Interviewer: What is the target, and where does the binder sit?

Designer: It is an ankyrin repeat domain-containing protein from Nonomuraea, possibly just one domain of it. The binder, a nanobody, covers a patch of strands and loops bearing hydrophobic and acidic side chains. All structures and outcomes here are computed predictions, untested by experiment.

Interviewer: The target sequence is: MRHPGPFGFLLEGWEDRSVWGWDEGTGSWWAQLWRNDLPDDPVADAPHVGIGPLYGQHVSAVSGLVPLIAVATGETPDHIDQLLAEGMR

The starting nanobody, numbered sequentially rather than by an antibody scheme, is: EVQLVESGGGLVKPGGSLRLSCAASGRTSDIFMYAWFRQAPGKEREFVSAINRRGRTKYADSVKGRFTISRDNAKNSLYLQMNSLRAEDTAVYYCAAQLFTSSSYEDSGPIYWGQGTLVTVSS

Here is the predicted structure of the unmutated complex.
């Protein structure tokens, strides 16, 4: 039971349904993030930010998500690290 | 639940071609992205290609120009056309589907996998 989840991602400006977790099939972490200020379009192709194996990204450790989410959200890596740790609680 | 069933694997000579298919069933309306992965013996499962709901594609550098991913939304099917095959393409090929996280599927996660189909490229 090393990789429970999925976990929440709670950041001001991003929807509560934003989430991250582990995929056993690839041994990789993933994230799906939605921004509050963008429309929820039924023809929308994806979360506003998608990270993980189907995006060609292999993330073997949670620490690997930090820089990817930081770039995508404009937040500092330290803040993202804190948010991921809080989501795991 | 989504179920994915691959087919079309087989033995082919170097330089040959093969077309893989993947049939999806279940909550197919929730799928926003399909992908192909492959796993050679003793290696990690690696990304090959992906296609989103609008038909935009991505390829691993190792297959770009040789492989073509496509989907048929009416049939809930995914395809991989593999041309100019090489020995290094030998692997079990897996179909994957990623769903929106808008439902209560936390027990299984948003990524579903098929059983795999073996492709062997050998003289």
């Amino acid at each position: 039971m090393r990789h429970p989840g999925p976990f929440g991602f709670l950041l001001e400006g991003w929807e509560d349904r934003s989430v991250w977790g582990w995929d056993e099939g690839t041994g990789s972490w993933w994230a799906q993030l939605w921004r509050n200020d963008l429309p929820d379009d039924p023809v929308a192709d994806a979360p506003h930010v998608g990270i993980g194996p189907l995006y060609g990204q292999h993330v073997s450790a949670v620490s690997g998500l930090v820089p990817l989410i930081a770039v995508a959200t404009g937040e500092t890596p330290d803040h993202i690290d804190q948010l991921l740790a809080e989501g795991m609680r | 639940e989504v179920q994915l069933v691959e087919s079309g694997g087989g033995l082919v000579k170097p330089g040959g071609s093969l077309r893989l298919s993947c049939a999806a069933s279940g909550r197919t309306s929730d799928i926003f992205m399909y992908a192909w992965f492959r796993q050679a013996p003793g290696k990690e499962r690696e990304f090959v290609s992906a296609i989103n709901r609008r038909g935009r594609t991505k390829y691993a550098d190792s297959v770009k120009g040789r492989f073509t991913i496509s989907r048929d939304n009416a049939k809930n099917s995914l395809y991989l056309q593999m041309n100019s095959l090489r020995a290094e393409d030998t692997a079990v090929y897996y179909c994957a589907a990623q769903l929106f996280t808008s439902s209560s599927y936390e027990d299984s996660g948003p990524i579903y996998w098929g059983q795999g189909t073996l492709v062997t490229v050998s003289s």

What happens with T to N at position 101 and S to N at position 102, both in CDR3?

Designer: Predicted affinity holds steady, so the starting design remains the current lead. T101 rests against target V19 and W34 and hydrogen-bonds to target Q32, whereas asparagine keeps only the V19 contact. Neither residue at 102 engages the target steadily. The contacts don't explain why the losses are tolerated.

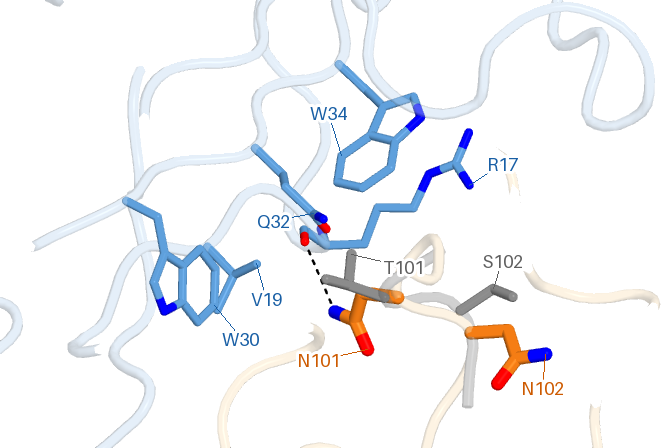
T to N at position 101 and S to N at position 102, with old side chains gray, new ones orange, and target residues including V19, Q32 and W34 blue. Here and below, any dashes link polar atoms that lie close in one sampled model; the text follows the consensus of the predictions, so the two can differ.

Interviewer: What about L to M at position 99 with F to Y at position 100?

Designer: That design comes out level and isn't kept. Position 99 bonds to target Q32 through its backbone, with either side chain. F100 only grazes the target, while tyrosine lies against target W34 and D45, without any net benefit for the pair.

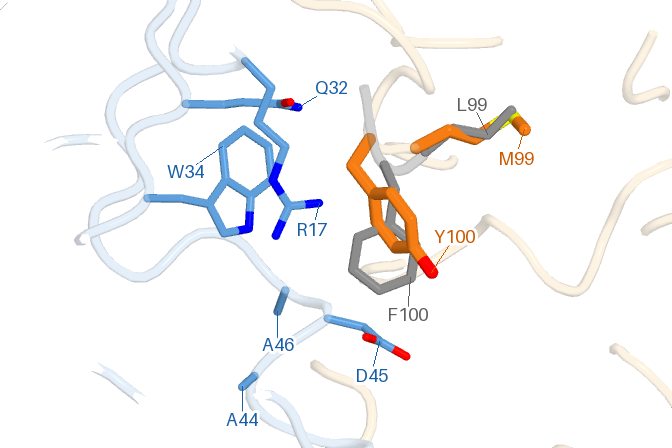
L to M at position 99 and F to Y at position 100, with target Q32, W34 and D45.

Interviewer: In CDR1, how does F to R at position 32 fare?

Designer: It underperforms in silico. The phenyl ring sits on target A46 and P47, a nonpolar surface that probably suits a charged group poorly. The arginine design has no reliable modelled placement, so its contacts are unknown.

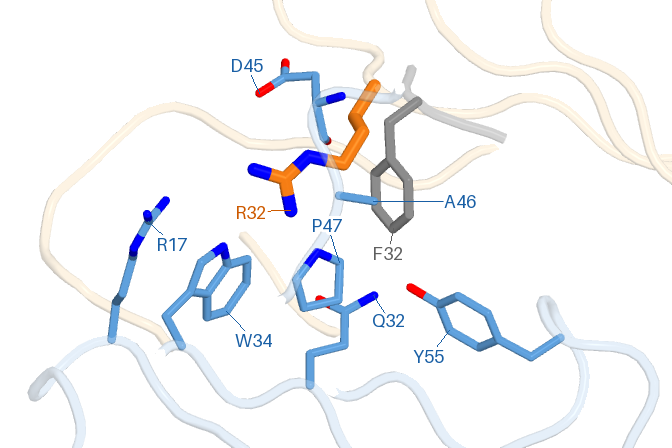
F to R at position 32, with target D45, A46 and P47.

Interviewer: And Q to V at position 98, in CDR3?

Designer: Predicted affinity decreases sharply. Q98 only brushes target Q32, L54 and Y55, and the valine design cannot be placed with confidence. Such light contact doesn't explain the drop, though glutamine may support the loop's shape.

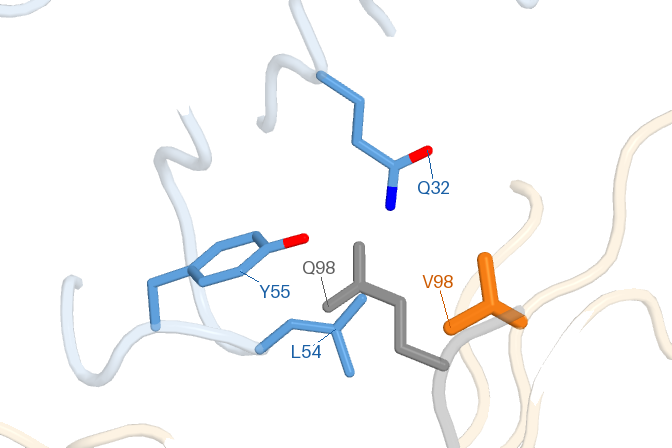
Q to V at position 98, with target Q32, L54 and Y55.

Interviewer: What does R to H at position 54 do in CDR2?

Designer: The prediction is essentially unchanged, and arginine stays. It hardly reaches target V43, while histidine hydrogen-bonds to the backbone of target A44 and leans on D45. Binder T101 loses a hydrogen bond to target Q32, which may offset those gains.

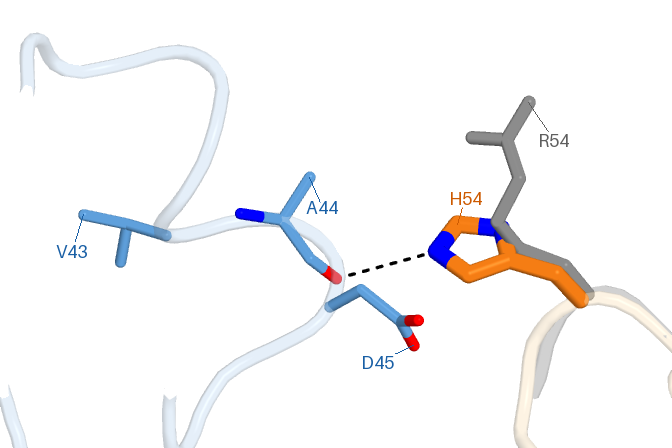
R to H at position 54, with target V43, A44 and D45.

Interviewer: How about A to S at position 35, in CDR1?

Designer: It comes out behind in the prediction. A35 joins binder M33, F37, F47 and I111 around target L54. Serine leaves the binding arrangement uncertain, but a hydroxyl would plausibly be costly to bury in that hydrophobic cluster.

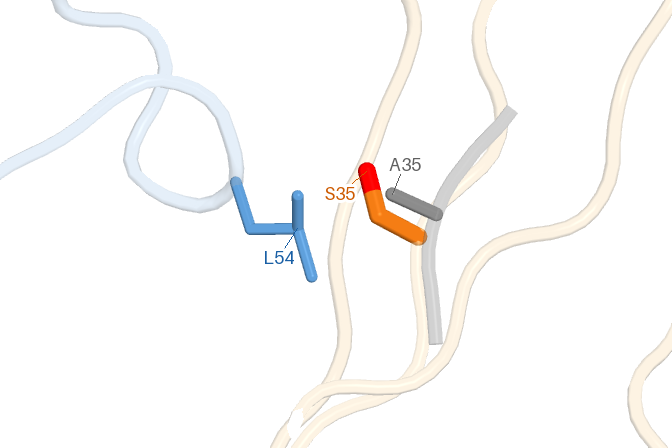
A to S at position 35, with target L54.

Interviewer: And F to R at position 100?

Designer: Predicted affinity increases greatly, and this design becomes the current lead. Where phenylalanine skimmed target Q32 and A46, arginine lies against target W34 and D45 and forms a salt bridge with D45. Tyrosine reached the same residues without a gain, so the charge is probably what matters. It apparently outweighs any repulsion from nearby target R17.

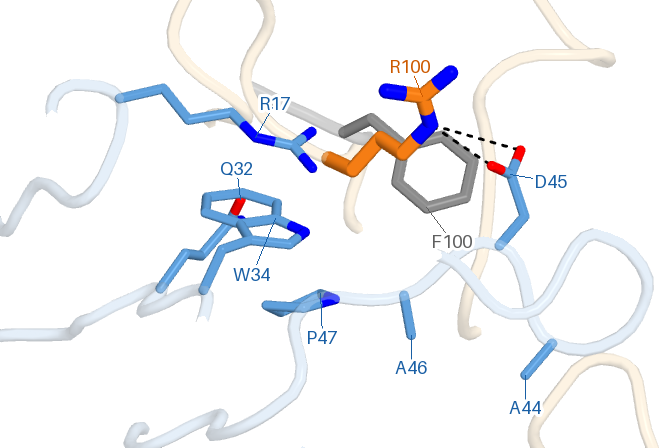
F to R at position 100, with target R17, W34 and D45.

Interviewer: From there, what about R to S at position 100 with S to M at position 108?

Designer: The pair underperforms the current lead in silico. Serine at 100 still touches target W34 but loses D45, and binder F32 loses contact with target Q32. Position 108 makes no lasting contact either way. The missing salt bridge is the likeliest cause, although the mutations aren't separated.

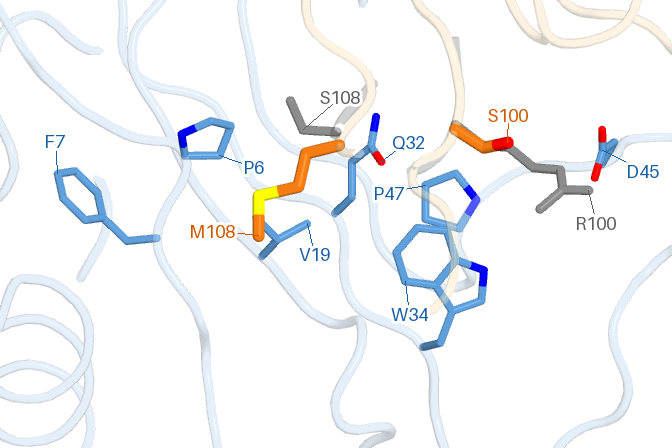
R to S at position 100 and S to M at position 108, with target residues including W34 and D45.

Interviewer: What comes of Q to T at position 98?

Designer: This design falls far behind in the prediction. Glutamine's faint contacts give way to a complex too uncertain to interpret. Threonine and valine are both shorter and branch next to the backbone, so the loop may need glutamine's reach or shape. Polarity alone seems insufficient.

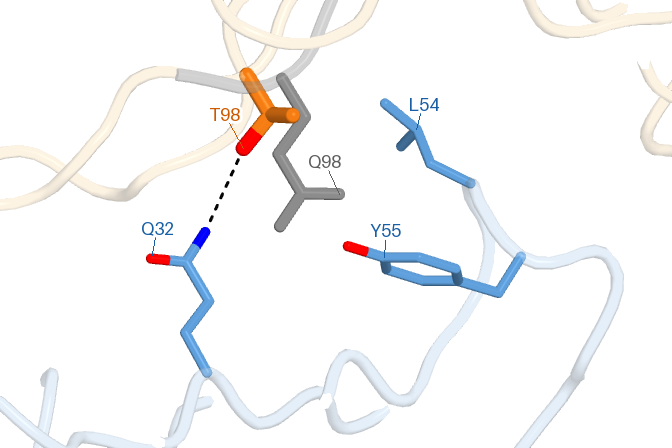
Q to T at position 98, with target Q32, L54 and Y55.

Interviewer: And F to Y at position 32?

Designer: It ties with the current lead, which stays as it is. The ring still covers target D45, A46 and P47, and tyrosine adds hydrogen bonds to target Q32 and Y55. Those may only repay the cost of taking the hydroxyl out of water.

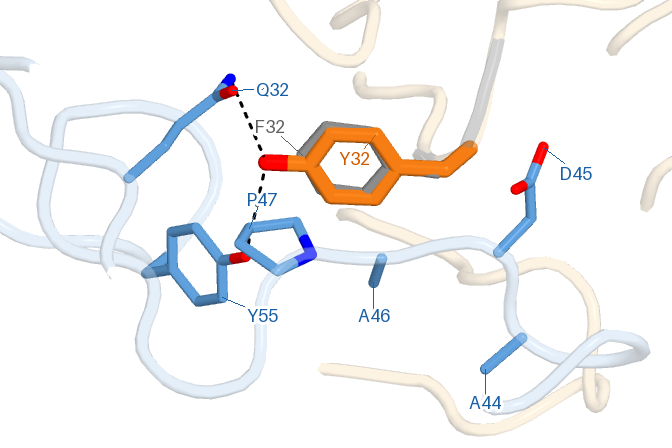
F to Y at position 32, with target Q32, P47 and Y55.

Interviewer: Suppose F to Y at position 32 comes with L to G at position 99?

Designer: Together they come out ahead in the prediction, and both are carried forward. Y32 keeps the ring contacts with target D45, A46 and P47 and hydrogen-bonds to target Q32. G99 preserves the backbone bond to that glutamine, while binder R45 slips off target G25. Since tyrosine alone was neutral, glycine seems to make the difference in this setting, perhaps by letting CDR3 bend more comfortably.

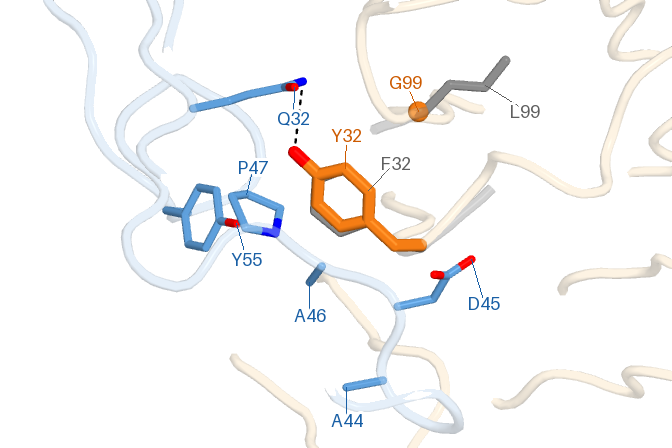
F to Y at position 32 and L to G at position 99, with target Q32, D45, A46 and P47.

Interviewer: How does Y to T at position 32 compare?

Designer: There is a large decrease in predicted affinity. Threonine still meets target D45 and A46 but loses P47 and the hydrogen bond to target Q32. Binder R100 also loses target W34, and binder Q98 replaces A96 against target L54. A small side chain probably cannot fill the space the ring occupies.

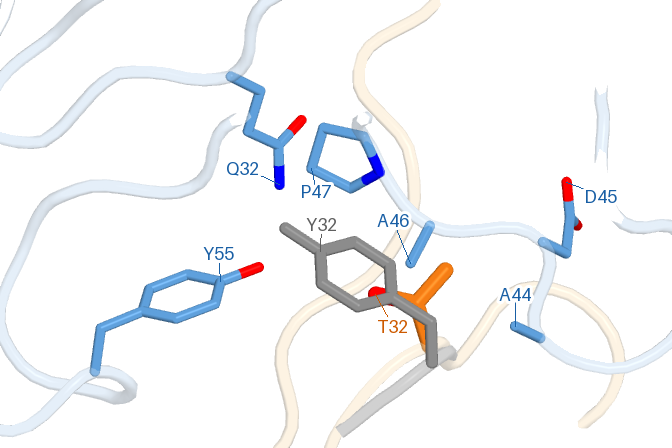
Y to T at position 32, with target Q32, D45, A46 and P47.

Interviewer: What about P to K at position 110, in CDR3?

Designer: It outperforms in silico and becomes the current lead. Proline rested on target W30, which lysine scarcely touches, so the benefit may be indirect. Binder Y32 and T101 each give up a hydrogen bond to target Q32. Y32 now rests on that residue and bonds to target Y55, while T101 bonds to the backbone of target R17. Removing proline may let the loop settle, and a positive charge may suit this acidic target.

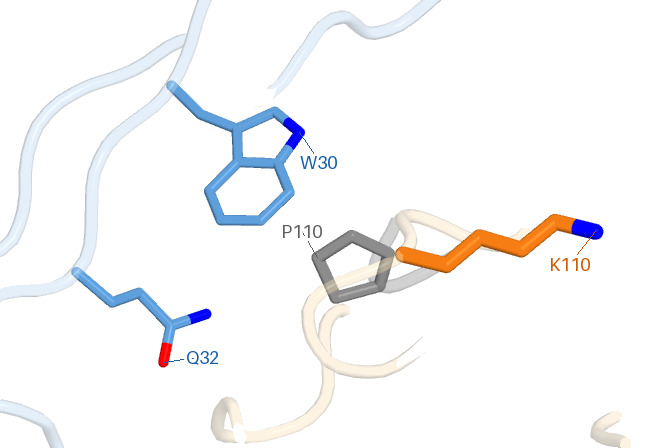
P to K at position 110, with target W30 and Q32.

Interviewer: And G to I at position 109 with K to Y at position 110?

Designer: The prediction puts that design far behind. Y110 gains contact with target W30 and P53, but I109 loses glycine's light touch on target W30 and Q32. Binder Y32 lets go of target Q32 and Y55, and binder A35 leaves target L54 as binder Q98 meets it. The added bulk may distort the loop, though neither mutation can be blamed alone.

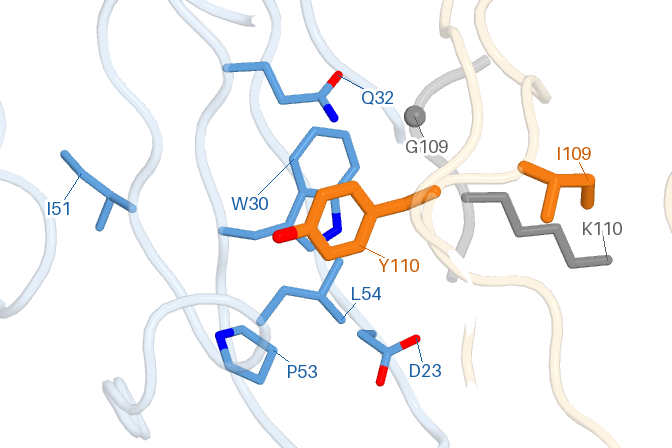
G to I at position 109 and K to Y at position 110, with target W30, Q32 and P53.

Interviewer: What does T to P at position 101 do?

Designer: Predicted affinity stays about the same, so threonine remains. Proline gives up hydrogen bonds to target R17, Q32 and W34, and instead nestles against target R17, V19 and W34. Binder Y32 loses its bond to target Y55, while binder G109 gains a backbone bond to target Q32. These exchanges may roughly cancel.

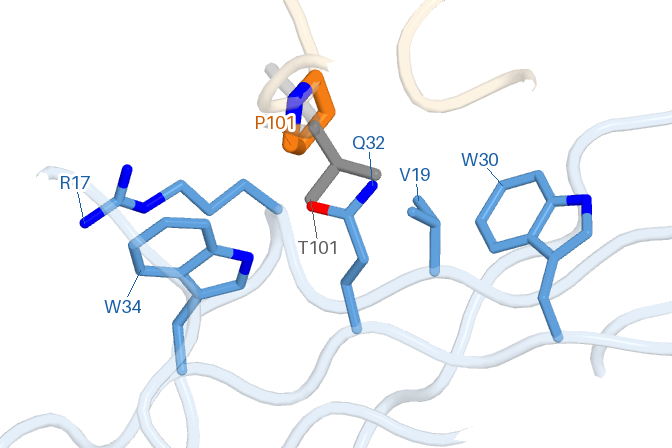
T to P at position 101, with target R17, V19, Q32 and W34.

Interviewer: And S to T at position 29, in CDR1?

Designer: It makes no real difference in silico and isn't kept. Both residues just graze target D45, so the extra methyl group probably has little to act on.

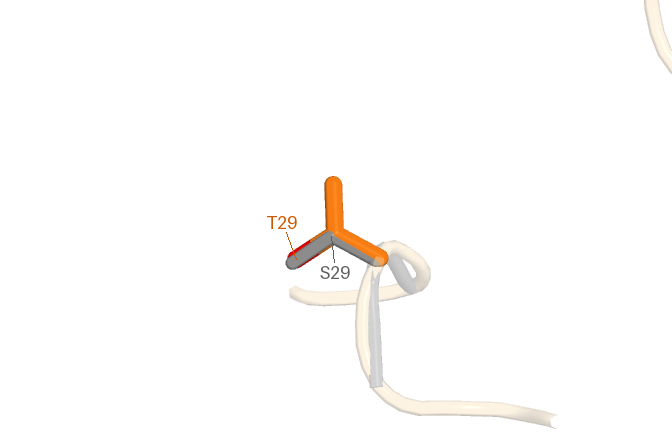
S to T at position 29, with no target residue close enough to be drawn.

Interviewer: How does Y to F at position 32 fare?

Designer: The two designs are about even in the prediction, and tyrosine stays. Phenylalanine keeps target Q32, A46 and P47, while losing contact with target D45 and the hydrogen bond to Y55. Again, the ring appears to matter more than the hydroxyl.

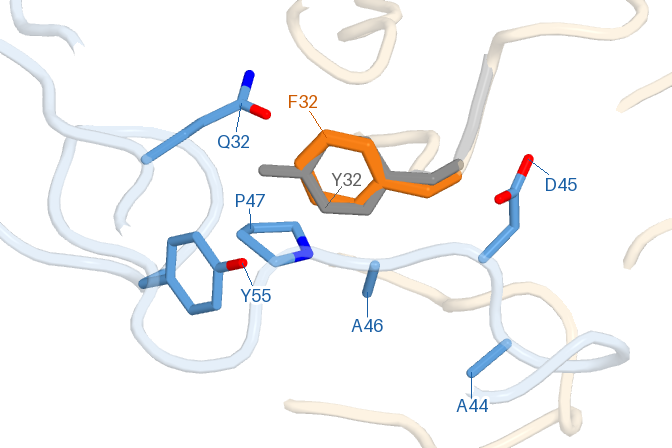
Y to F at position 32, with target Q32, A46, P47 and Y55.

Interviewer: Which design is best overall?

Designer: The one combining F to Y at position 32, L to G at position 99, F to R at position 100 and P to K at position 110. It comes out far ahead of the start in the prediction, with a confidently modelled interface.

Its sequence is: EVQLVESGGGLVKPGGSLRLSCAASGRTSDIYMYAWFRQAPGKEREFVSAINRRGRTKYADSVKGRFTISRDNAKNSLYLQMNSLRAEDTAVYYCAAQGRTSSSYEDSGKIYWGQGTLVTVSS

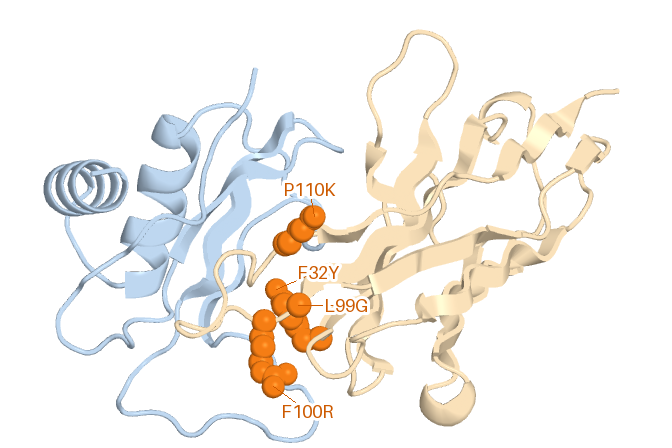
The whole final complex, with the target pale blue, the binder pale orange, and side chains that differ from the start as orange spheres.

Interviewer: So what does this target want from a binder?

Designer: The predictions favor a hydrophobic cradle for target L54, built from binder M33, A35, F37, F47 and I111, with binder W113 hydrogen-bonding to target D23. They also favor positive charge facing the acidic loop, above all arginine at 100 beside target D45. In the best design, binder R53 and R54 add salt bridges to target D45 and D41, respectively.

Position 32 does best with an aromatic ring, F or Y, over target A46 and P47. In CDR3, the preferred residues are glutamine at 98, glycine at 99 and lysine at 110, even though side-chain contact with the target is slight or absent there. Positions 29, 54 and 101 tolerate the substitutions tried.

The predictions argue against arginine or threonine at 32, serine at 35, valine or threonine at 98, and bulky replacements at 109 and 110 together. Giving up the charge at 100 is also expected to weaken binding.